Biochemist: The target is an autophagy-related protein from Oikopleura dioica: MSSTDELAKFNSLTKDERVMSSGRIRAKYPSKVPIVLHRSAGNTAVPELSRFRYLVPVDLRVSELITVIRRNIKDSEFDESKSLFLIINNSVMPSSSQTVAELDQLYKNEDGFLYMNYSGENTFGA

The starting design is an 88-residue minibinder: MKIKVLKVFSVYQDEPPEPIAVKVELEVDGDIVFVFYDARKKKIVYIEGLTKRLRKYRREIERFAYRIIREFLEREREEERERERERE

Predicted structure:
Amino acid sequence: MSSTDELAKFNSLTKDERVMSSGRIRAKYPSKVPIVLHRSAGNTAVPELSRFRYLVPVDLRVSELITVIRRNIKDSEFDESKSLFLIINNSVMPSSSQTVAELDQLYKNEDGFLYMNYSGENTFGA
Amino acid sequence: MKIKVLKVFSVYQDEPPEPIAVKVELEVDGDIVFVFYDARKKKIVYIEGLTKRLRKYRREIERFAYRIIREFLEREREEERERERERE
Repeated sequence: MSSTDELAKFNSLTKDERVMSSGRIRAKYPSKVPIVLHRSAGNTAVPELSRFRYLVPVDLRVSELITVIRRNIKDSEFDESKSLFLIINNSVMPSSSQTVAELDQLYKNEDGFLYMNYSGENTFGA
Repeated sequence: MKIKVLKVFSVYQDEPPEPIAVKVELEVDGDIVFVFYDARKKKIVYIEGLTKRLRKYRREIERFAYRIIREFLEREREEERERERERE
């Protein structure tokens, strides 16, 4: 199933349906966190990921999640010299040493998913 | 040379058992080494923490890591099959 089809199905869910979905996932995999991960709007420096839903370990650090994103950018000329940042709720940039468990505790959505954006910058000092 | 597995991290799209990445944290003669495996390419794509001394053992470290990753992935698939059977 393509990511476009998956996104359309996810966006068609009601809040109650998303709550049930995240609750089932969390009950089945208690050591992991269901994440919805999208590219920040208007960011052309970073290619788009093929998929937007991820299931990640609670003890994964932000720095490690960024590594996963870099490696999962498909057919990318996106290399190690390019910046990549995570943003939560369009306002919070988590520290690289924070864990997914910590982020989930602080920022989990009412529907039970943890929403994040990734963004790149084309600056020398970033 | 002594290699100890400290942690194994796996990341999935949607749900197990098909990971997209596996990262293995090793202690090699007291040094911390991270091995990153791309599950789509089915290969180690880089290793962090190789000191000058450890570089000559890179192939041995990779062979060890591949075995650990393979065993981990087999275990994850079997655990998912067991969950499916119990649900029935």

What is the site like?

Structural biologist: It includes a target strand, R53 to V56, nearby loops, and helices bearing K28, E64, V68 and R71. The binder's first strand pairs with that target strand. All structures and effects here come from comparing computed interfaces, not from measurement. Mutated residues are the binder's, and the partners they touch are the target's.

Biochemist: What does Q13N+E84D do?

Structural biologist: Q13 lies against R51 and hydrogen-bonds to Y54, while helical E84 has no lasting partner. Predicted affinity is about the same, so the starting design remains the baseline. N13 trades Y54 for a hydrogen bond to the R53 backbone, perhaps an even exchange.

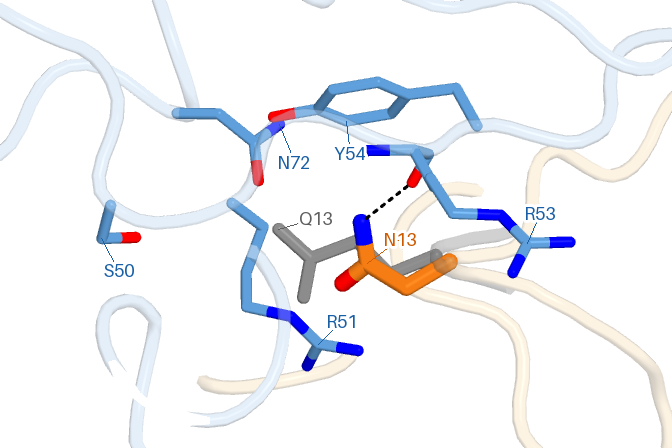
Q13N near target R51, R53 and Y54, with the old side chain gray, the new one orange and target residues blue. Only one of the repeated predictions is pictured each time, with dashes for its possible hydrogen bonds; the description keeps to bonds found in a majority of the models.

Biochemist: And D14I+Y46E?

Structural biologist: Loop residue D14 makes a backbone hydrogen bond with R53 but sits near the like-charged E6; Y46, on the fourth strand, contacts T67 and R71. The variant is predicted to bind far better and becomes the baseline. The pose shifts, I14 nestles among I25, P34, R53, Y54 and L55, and E46 forms a salt bridge with R71. That largely greasy pocket plausibly prefers a hydrocarbon to a carboxylate, though both mutations may contribute.

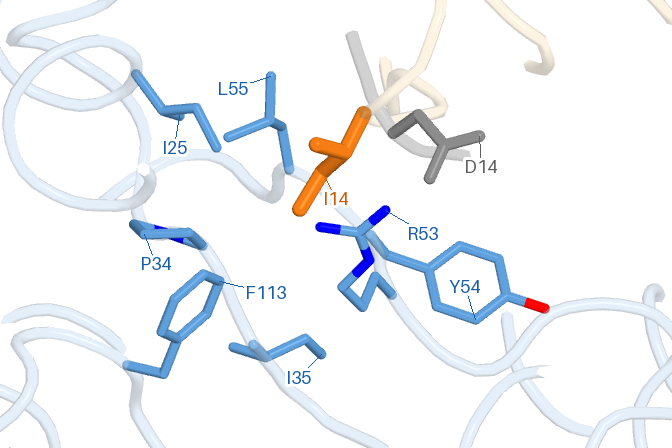
D14I among target I25, P34, R53, Y54 and L55.

Biochemist: What about F34M+E46Y+R70K?

Structural biologist: Only E46, bridging to R71, has a steady partner. The ranking hardly moves, and the baseline stays. Y46 rests on R71 instead. The salt bridge seems dispensable, which points toward I14 for the earlier gain.

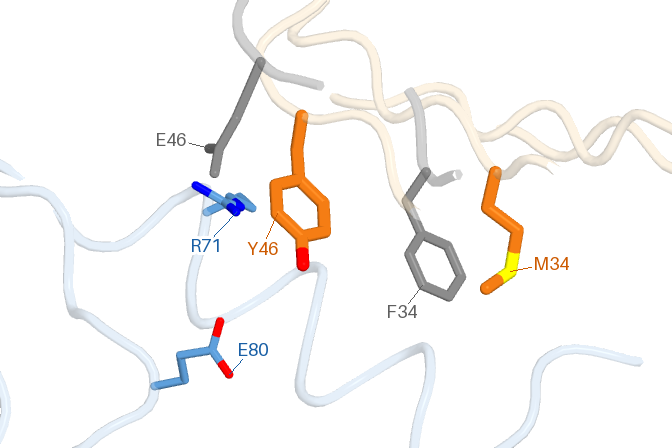
E46Y and F34M, with target R71 and E80.

Biochemist: How does V11L+E84Y fare?

Structural biologist: V11, on the first strand, touches Y54, V56 and V68; E84 only grazes K28. It ranks worse and is dropped. L11 keeps the same partners and Y84 finds none, but binder S10 loses its backbone hydrogen bond to K32. Leucine's bulk may displace the strand.

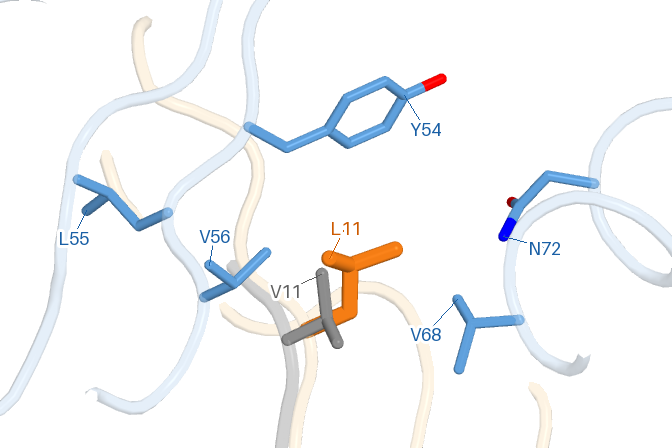
V11L beside target Y54, V56 and V68.

Biochemist: And F9E+F36I?

Structural biologist: F9 covers P57, L60, E64 and V68, and F36, on the third strand, leans on R71. Predicted affinity is essentially unchanged, as is the baseline. In a shifted pose, E9 keeps only P57 and I36 meets E64. Neither ring appears essential here.

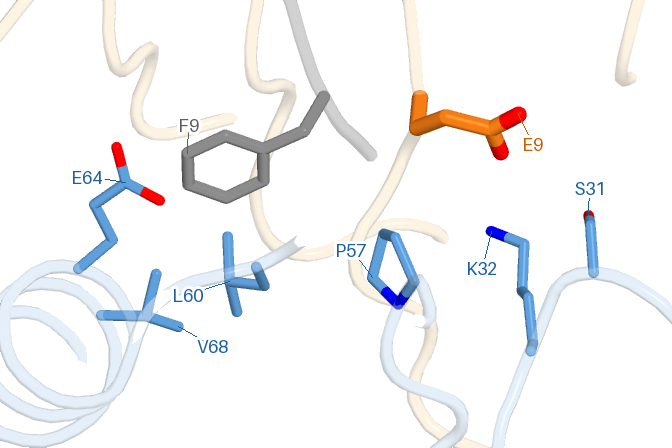
F9E near target P57, L60, E64 and V68.

Biochemist: What happens with Q13D+F36Y?

Structural biologist: Q13 hydrogen-bonds to R51, and F36 contacts R71. The variant ranks level with the baseline, which stands. D13 bridges to R51 and Y36 adds T67. An exposed salt bridge may barely repay the cost of shedding water.

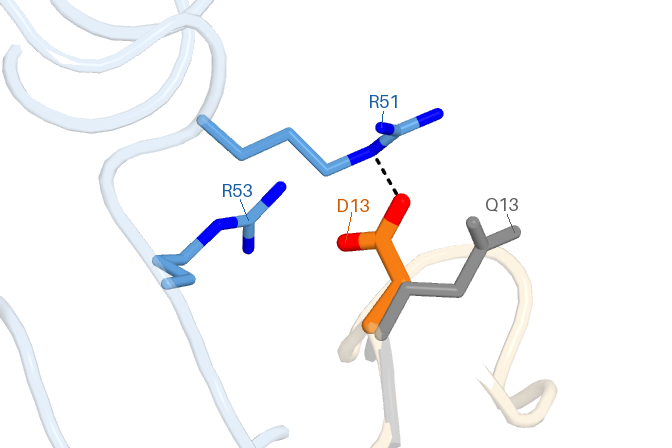
Q13D beside target R51 and R53.

Biochemist: And K7Y+E80R?

Structural biologist: K7 pairs with E64, though near the like-charged R61, and the binder's helical E80 lies on Y29. Predicted affinity is lower, so neither is kept. Y7 hydrogen-bonds to D59, and R80 still touches Y29. Losing K7's salt bridge could hurt, as could adding positive charge near target K28.

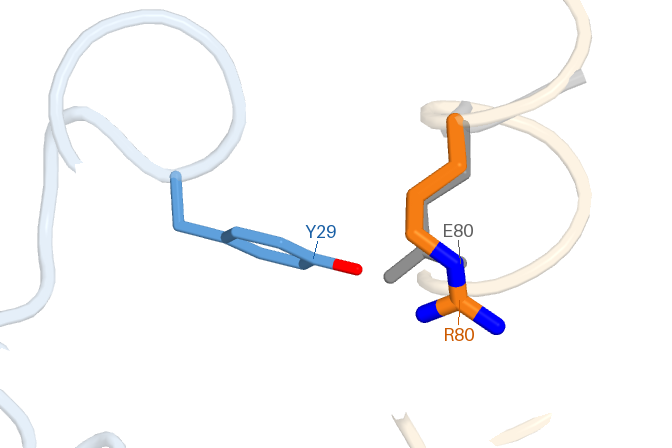
E80R beside target Y29, with the old binder superposed on the new pose.

Biochemist: What does E15D+K52R do?

Structural biologist: Both are in loops: E15 bridges to R53, and K52 has no steady partner. This variant ranks better, and both carry forward. D15 retains the bridge and adds a backbone hydrogen bond to R51, despite nearing E6, while binder I14 gains one with R53. R52 stays unengaged, so the shorter acid probably helps by seating the loop.

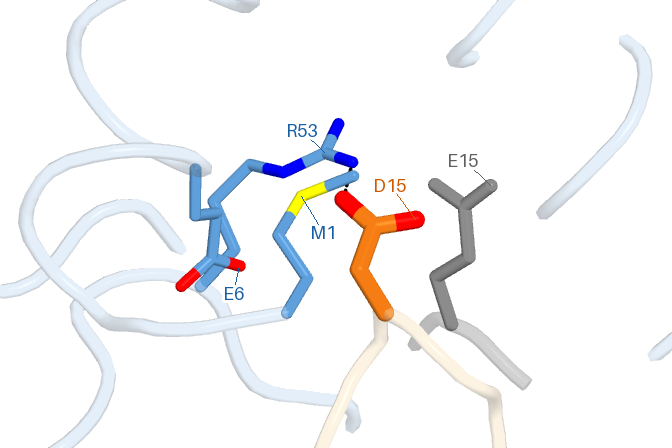
E15D near target E6 and R53.

Biochemist: How about F9L+Y12D+F34K?

Structural biologist: F9 spans P57, L60, E64 and V68. Y12 pairs with the L55 backbone and touches Y29 and K32, while F34, on the third strand, is unengaged. Predicted affinity is higher, making this the baseline. L9 keeps only P57, D12 preserves the pairing and bridges to K32, and K34 bridges to E64. Complementary charges are a plausible reason, but the three effects are not separated.

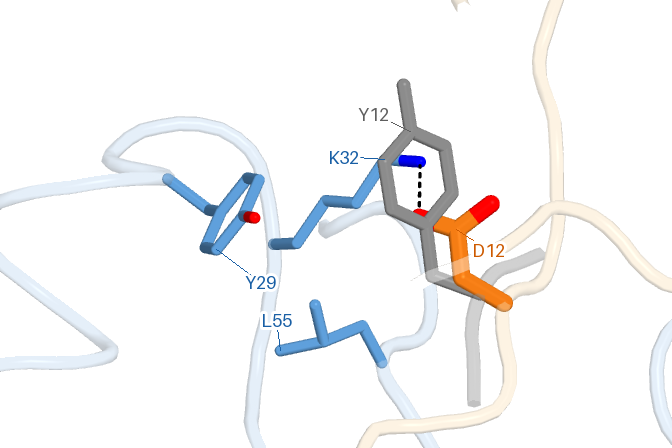
Y12D beside target Y29, K32 and L55.

Biochemist: And L9F+Q13D+E46Y?

Structural biologist: L9 touches P57, Q13 hydrogen-bonds to R51, and E46 contacts T67 and bridges to R71. It is predicted to bind far worse and is discarded. F9 adds L60, D13 bridges to R51, and Y46 lies on T67 and R71. Binder I14 and D15 lose their backbone hydrogen bonds, suggesting an unsettled loop.

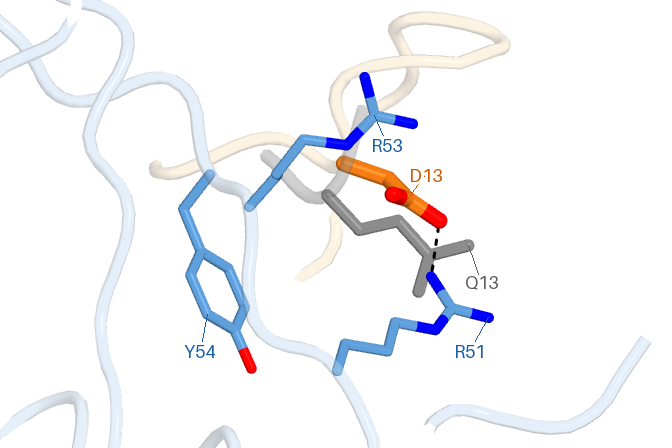
Q13D near target R51, R53 and Y54.

Biochemist: What about Q13D+E46Y alone?

Structural biologist: Again Q13 starts on R51, and E46 on T67 and R71. This ranks about the same, leaving the baseline in place. D13 and Y46 make the contacts just described, so L9F accounts for the large drop in that combination. Earlier baselines accommodate phenylalanine, so its cost seems to depend on context; its own contacts don't explain it.

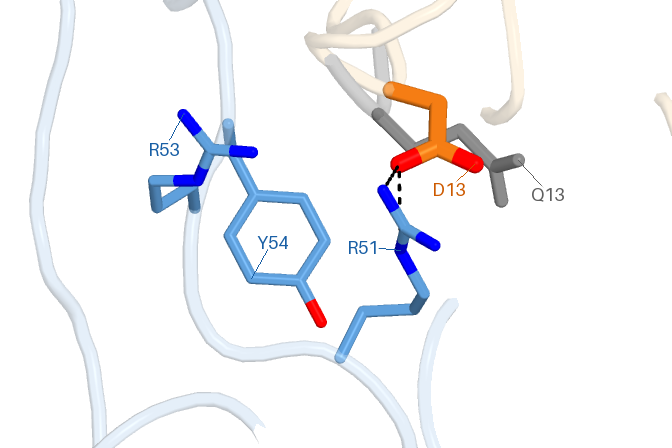
Q13D with target R51, R53 and Y54.

Biochemist: And F36Y+D38W?

Structural biologist: F36 now rests on E64, T67 and V68, and its strand neighbor D38 touches N72. Predicted affinity is lower, and the baseline holds. Y36 keeps only E64, with a hydrogen bond, while W38 spreads over V68, R71 and N72. Binder K34 loses its bridge to E64. Y36 is tolerated in an earlier variant, so tryptophan, or the two rings together, may crowd this helix.

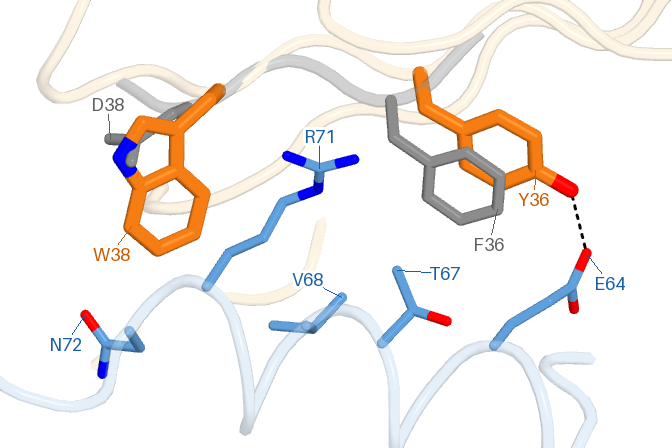
F36Y and D38W against target E64, T67, V68, R71 and N72.

Biochemist: How does D38L+E48D+R83Q compare?

Structural biologist: D38 touches N72, E48 hydrogen-bonds to T67, and helical R83 lies on K28 and Y29. Predicted affinity barely changes, so the baseline stays. L38 adds R71, D48 loses T67, and Q83 hydrogen-bonds to K28. Gains and losses may cancel.

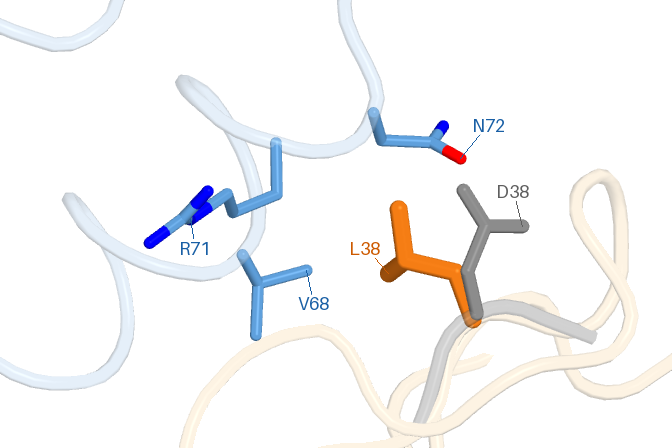
D38L near target V68, R71 and N72.

Biochemist: And S10Q+R87E?

Structural biologist: S10 hydrogen-bonds to K32 through backbone and side chain, and R87, at the helix end, sits near the like-charged K28. The variant is predicted to bind better and becomes the baseline. Q10 keeps the backbone bond, and E87 bridges to K28. Turning repulsion into attraction is the likelier cause, though Q10 may contribute.

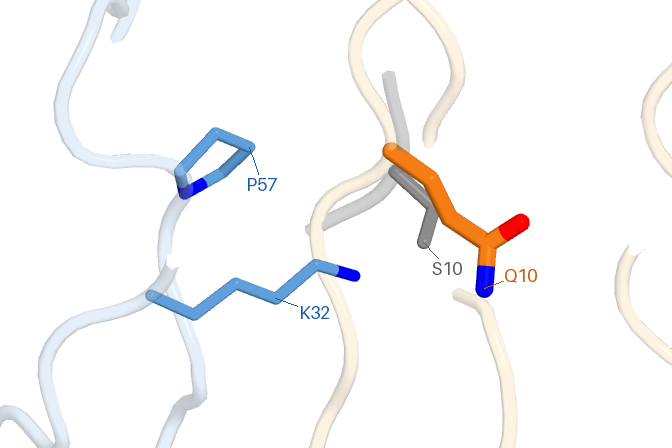
S10Q beside target K32 and P57.

Biochemist: What does D12H+I14A+K34M do?

Structural biologist: D12 bridges to K32, I14 contacts R53, Y54 and L55, and K34 bridges to E64. It ranks worse and is set aside. H12 hydrogen-bonds to K32 and touches Y29 and L55, A14 contacts just I25 and L55, and M34 merely brushes E64. Lost charge pairing and a less filled pocket could each matter.

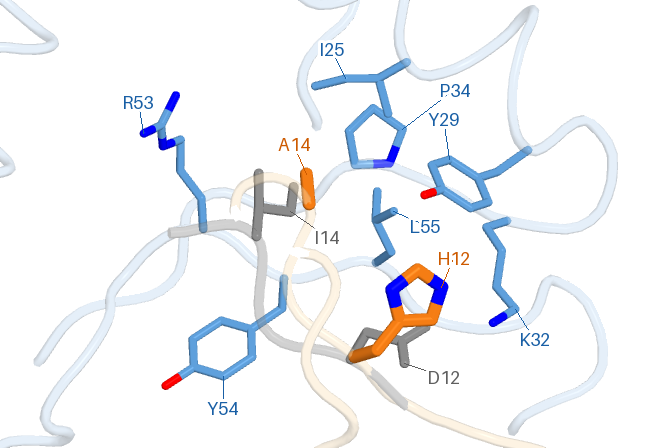
I14A and D12H near target I25, Y29, K32, Y54 and L55.

Biochemist: And D12H+P16L?

Structural biologist: D12 pairs with K32 and the L55 backbone; loop residue P16 only skims R51. Predicted affinity is far lower, so the baseline stands. H12 again replaces the salt bridge with a hydrogen bond, L16 hardly reaches R51, and binder Q10 and D15 lose their backbone bonds to the target. Since H12 accompanies a smaller drop in the previous variant, proline's rigidity may help shape the loop.

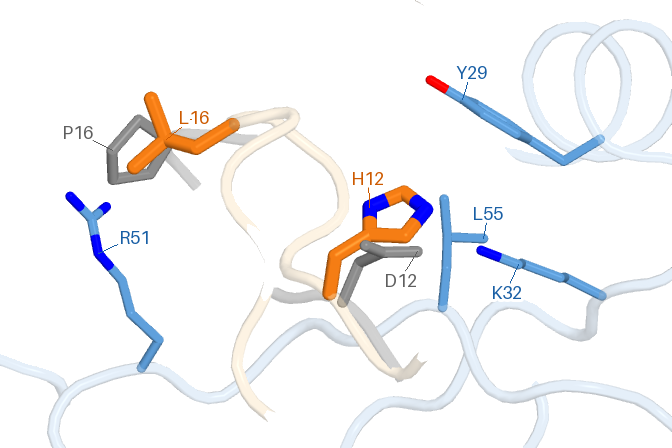
D12H and P16L with target Y29, K32, R51 and L55.

Biochemist: Which design is best overall?

Structural biologist: The one carrying F9L+S10Q+Y12D+D14I+E15D+F34K+Y46E+K52R+R87E. It ranks far better than the start, with a confidently predicted interface: MKIKVLKVLQVDQIDPPEPIAVKVELEVDGDIVKVFYDARKKKIVEIEGLTRRLRKYRREIERFAYRIIREFLEREREEEREREREEE

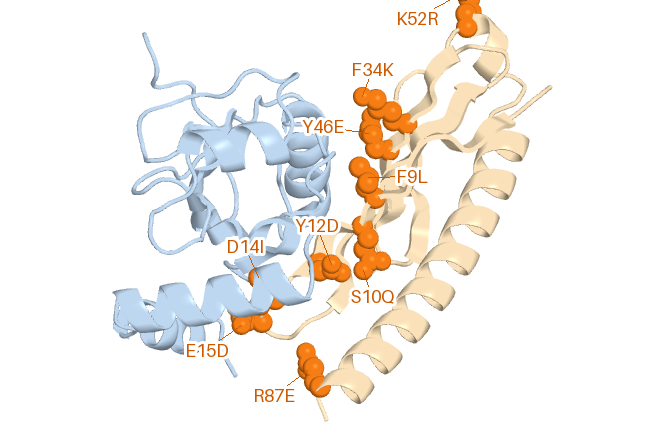
The final complex, target pale blue and binder pale orange, with side chains that differ from the start as orange spheres.

Biochemist: So what does this target want from a binder?

Structural biologist: The predictions favor a strand and loop whose backbone bonds to target K32, L55, R53 and R51. On the binder, they favor leucine at 9, compact valine at 11, hydrophobic isoleucine at 14 against target Y54 and L55, and proline at 16. Around that core, they favor acids at 12, 15 and 87, facing target K32, R53 and K28, and lysine at 34, facing target E64. Positions 13 and 46 tolerate alternatives.

They disfavor phenylalanine at 9 in the later setting, more bulk at 11, histidine at 12, alanine at 14, paired large rings at 36 and 38, and added positive charge near target K28. Most of these preferences are inferred from mutations made together.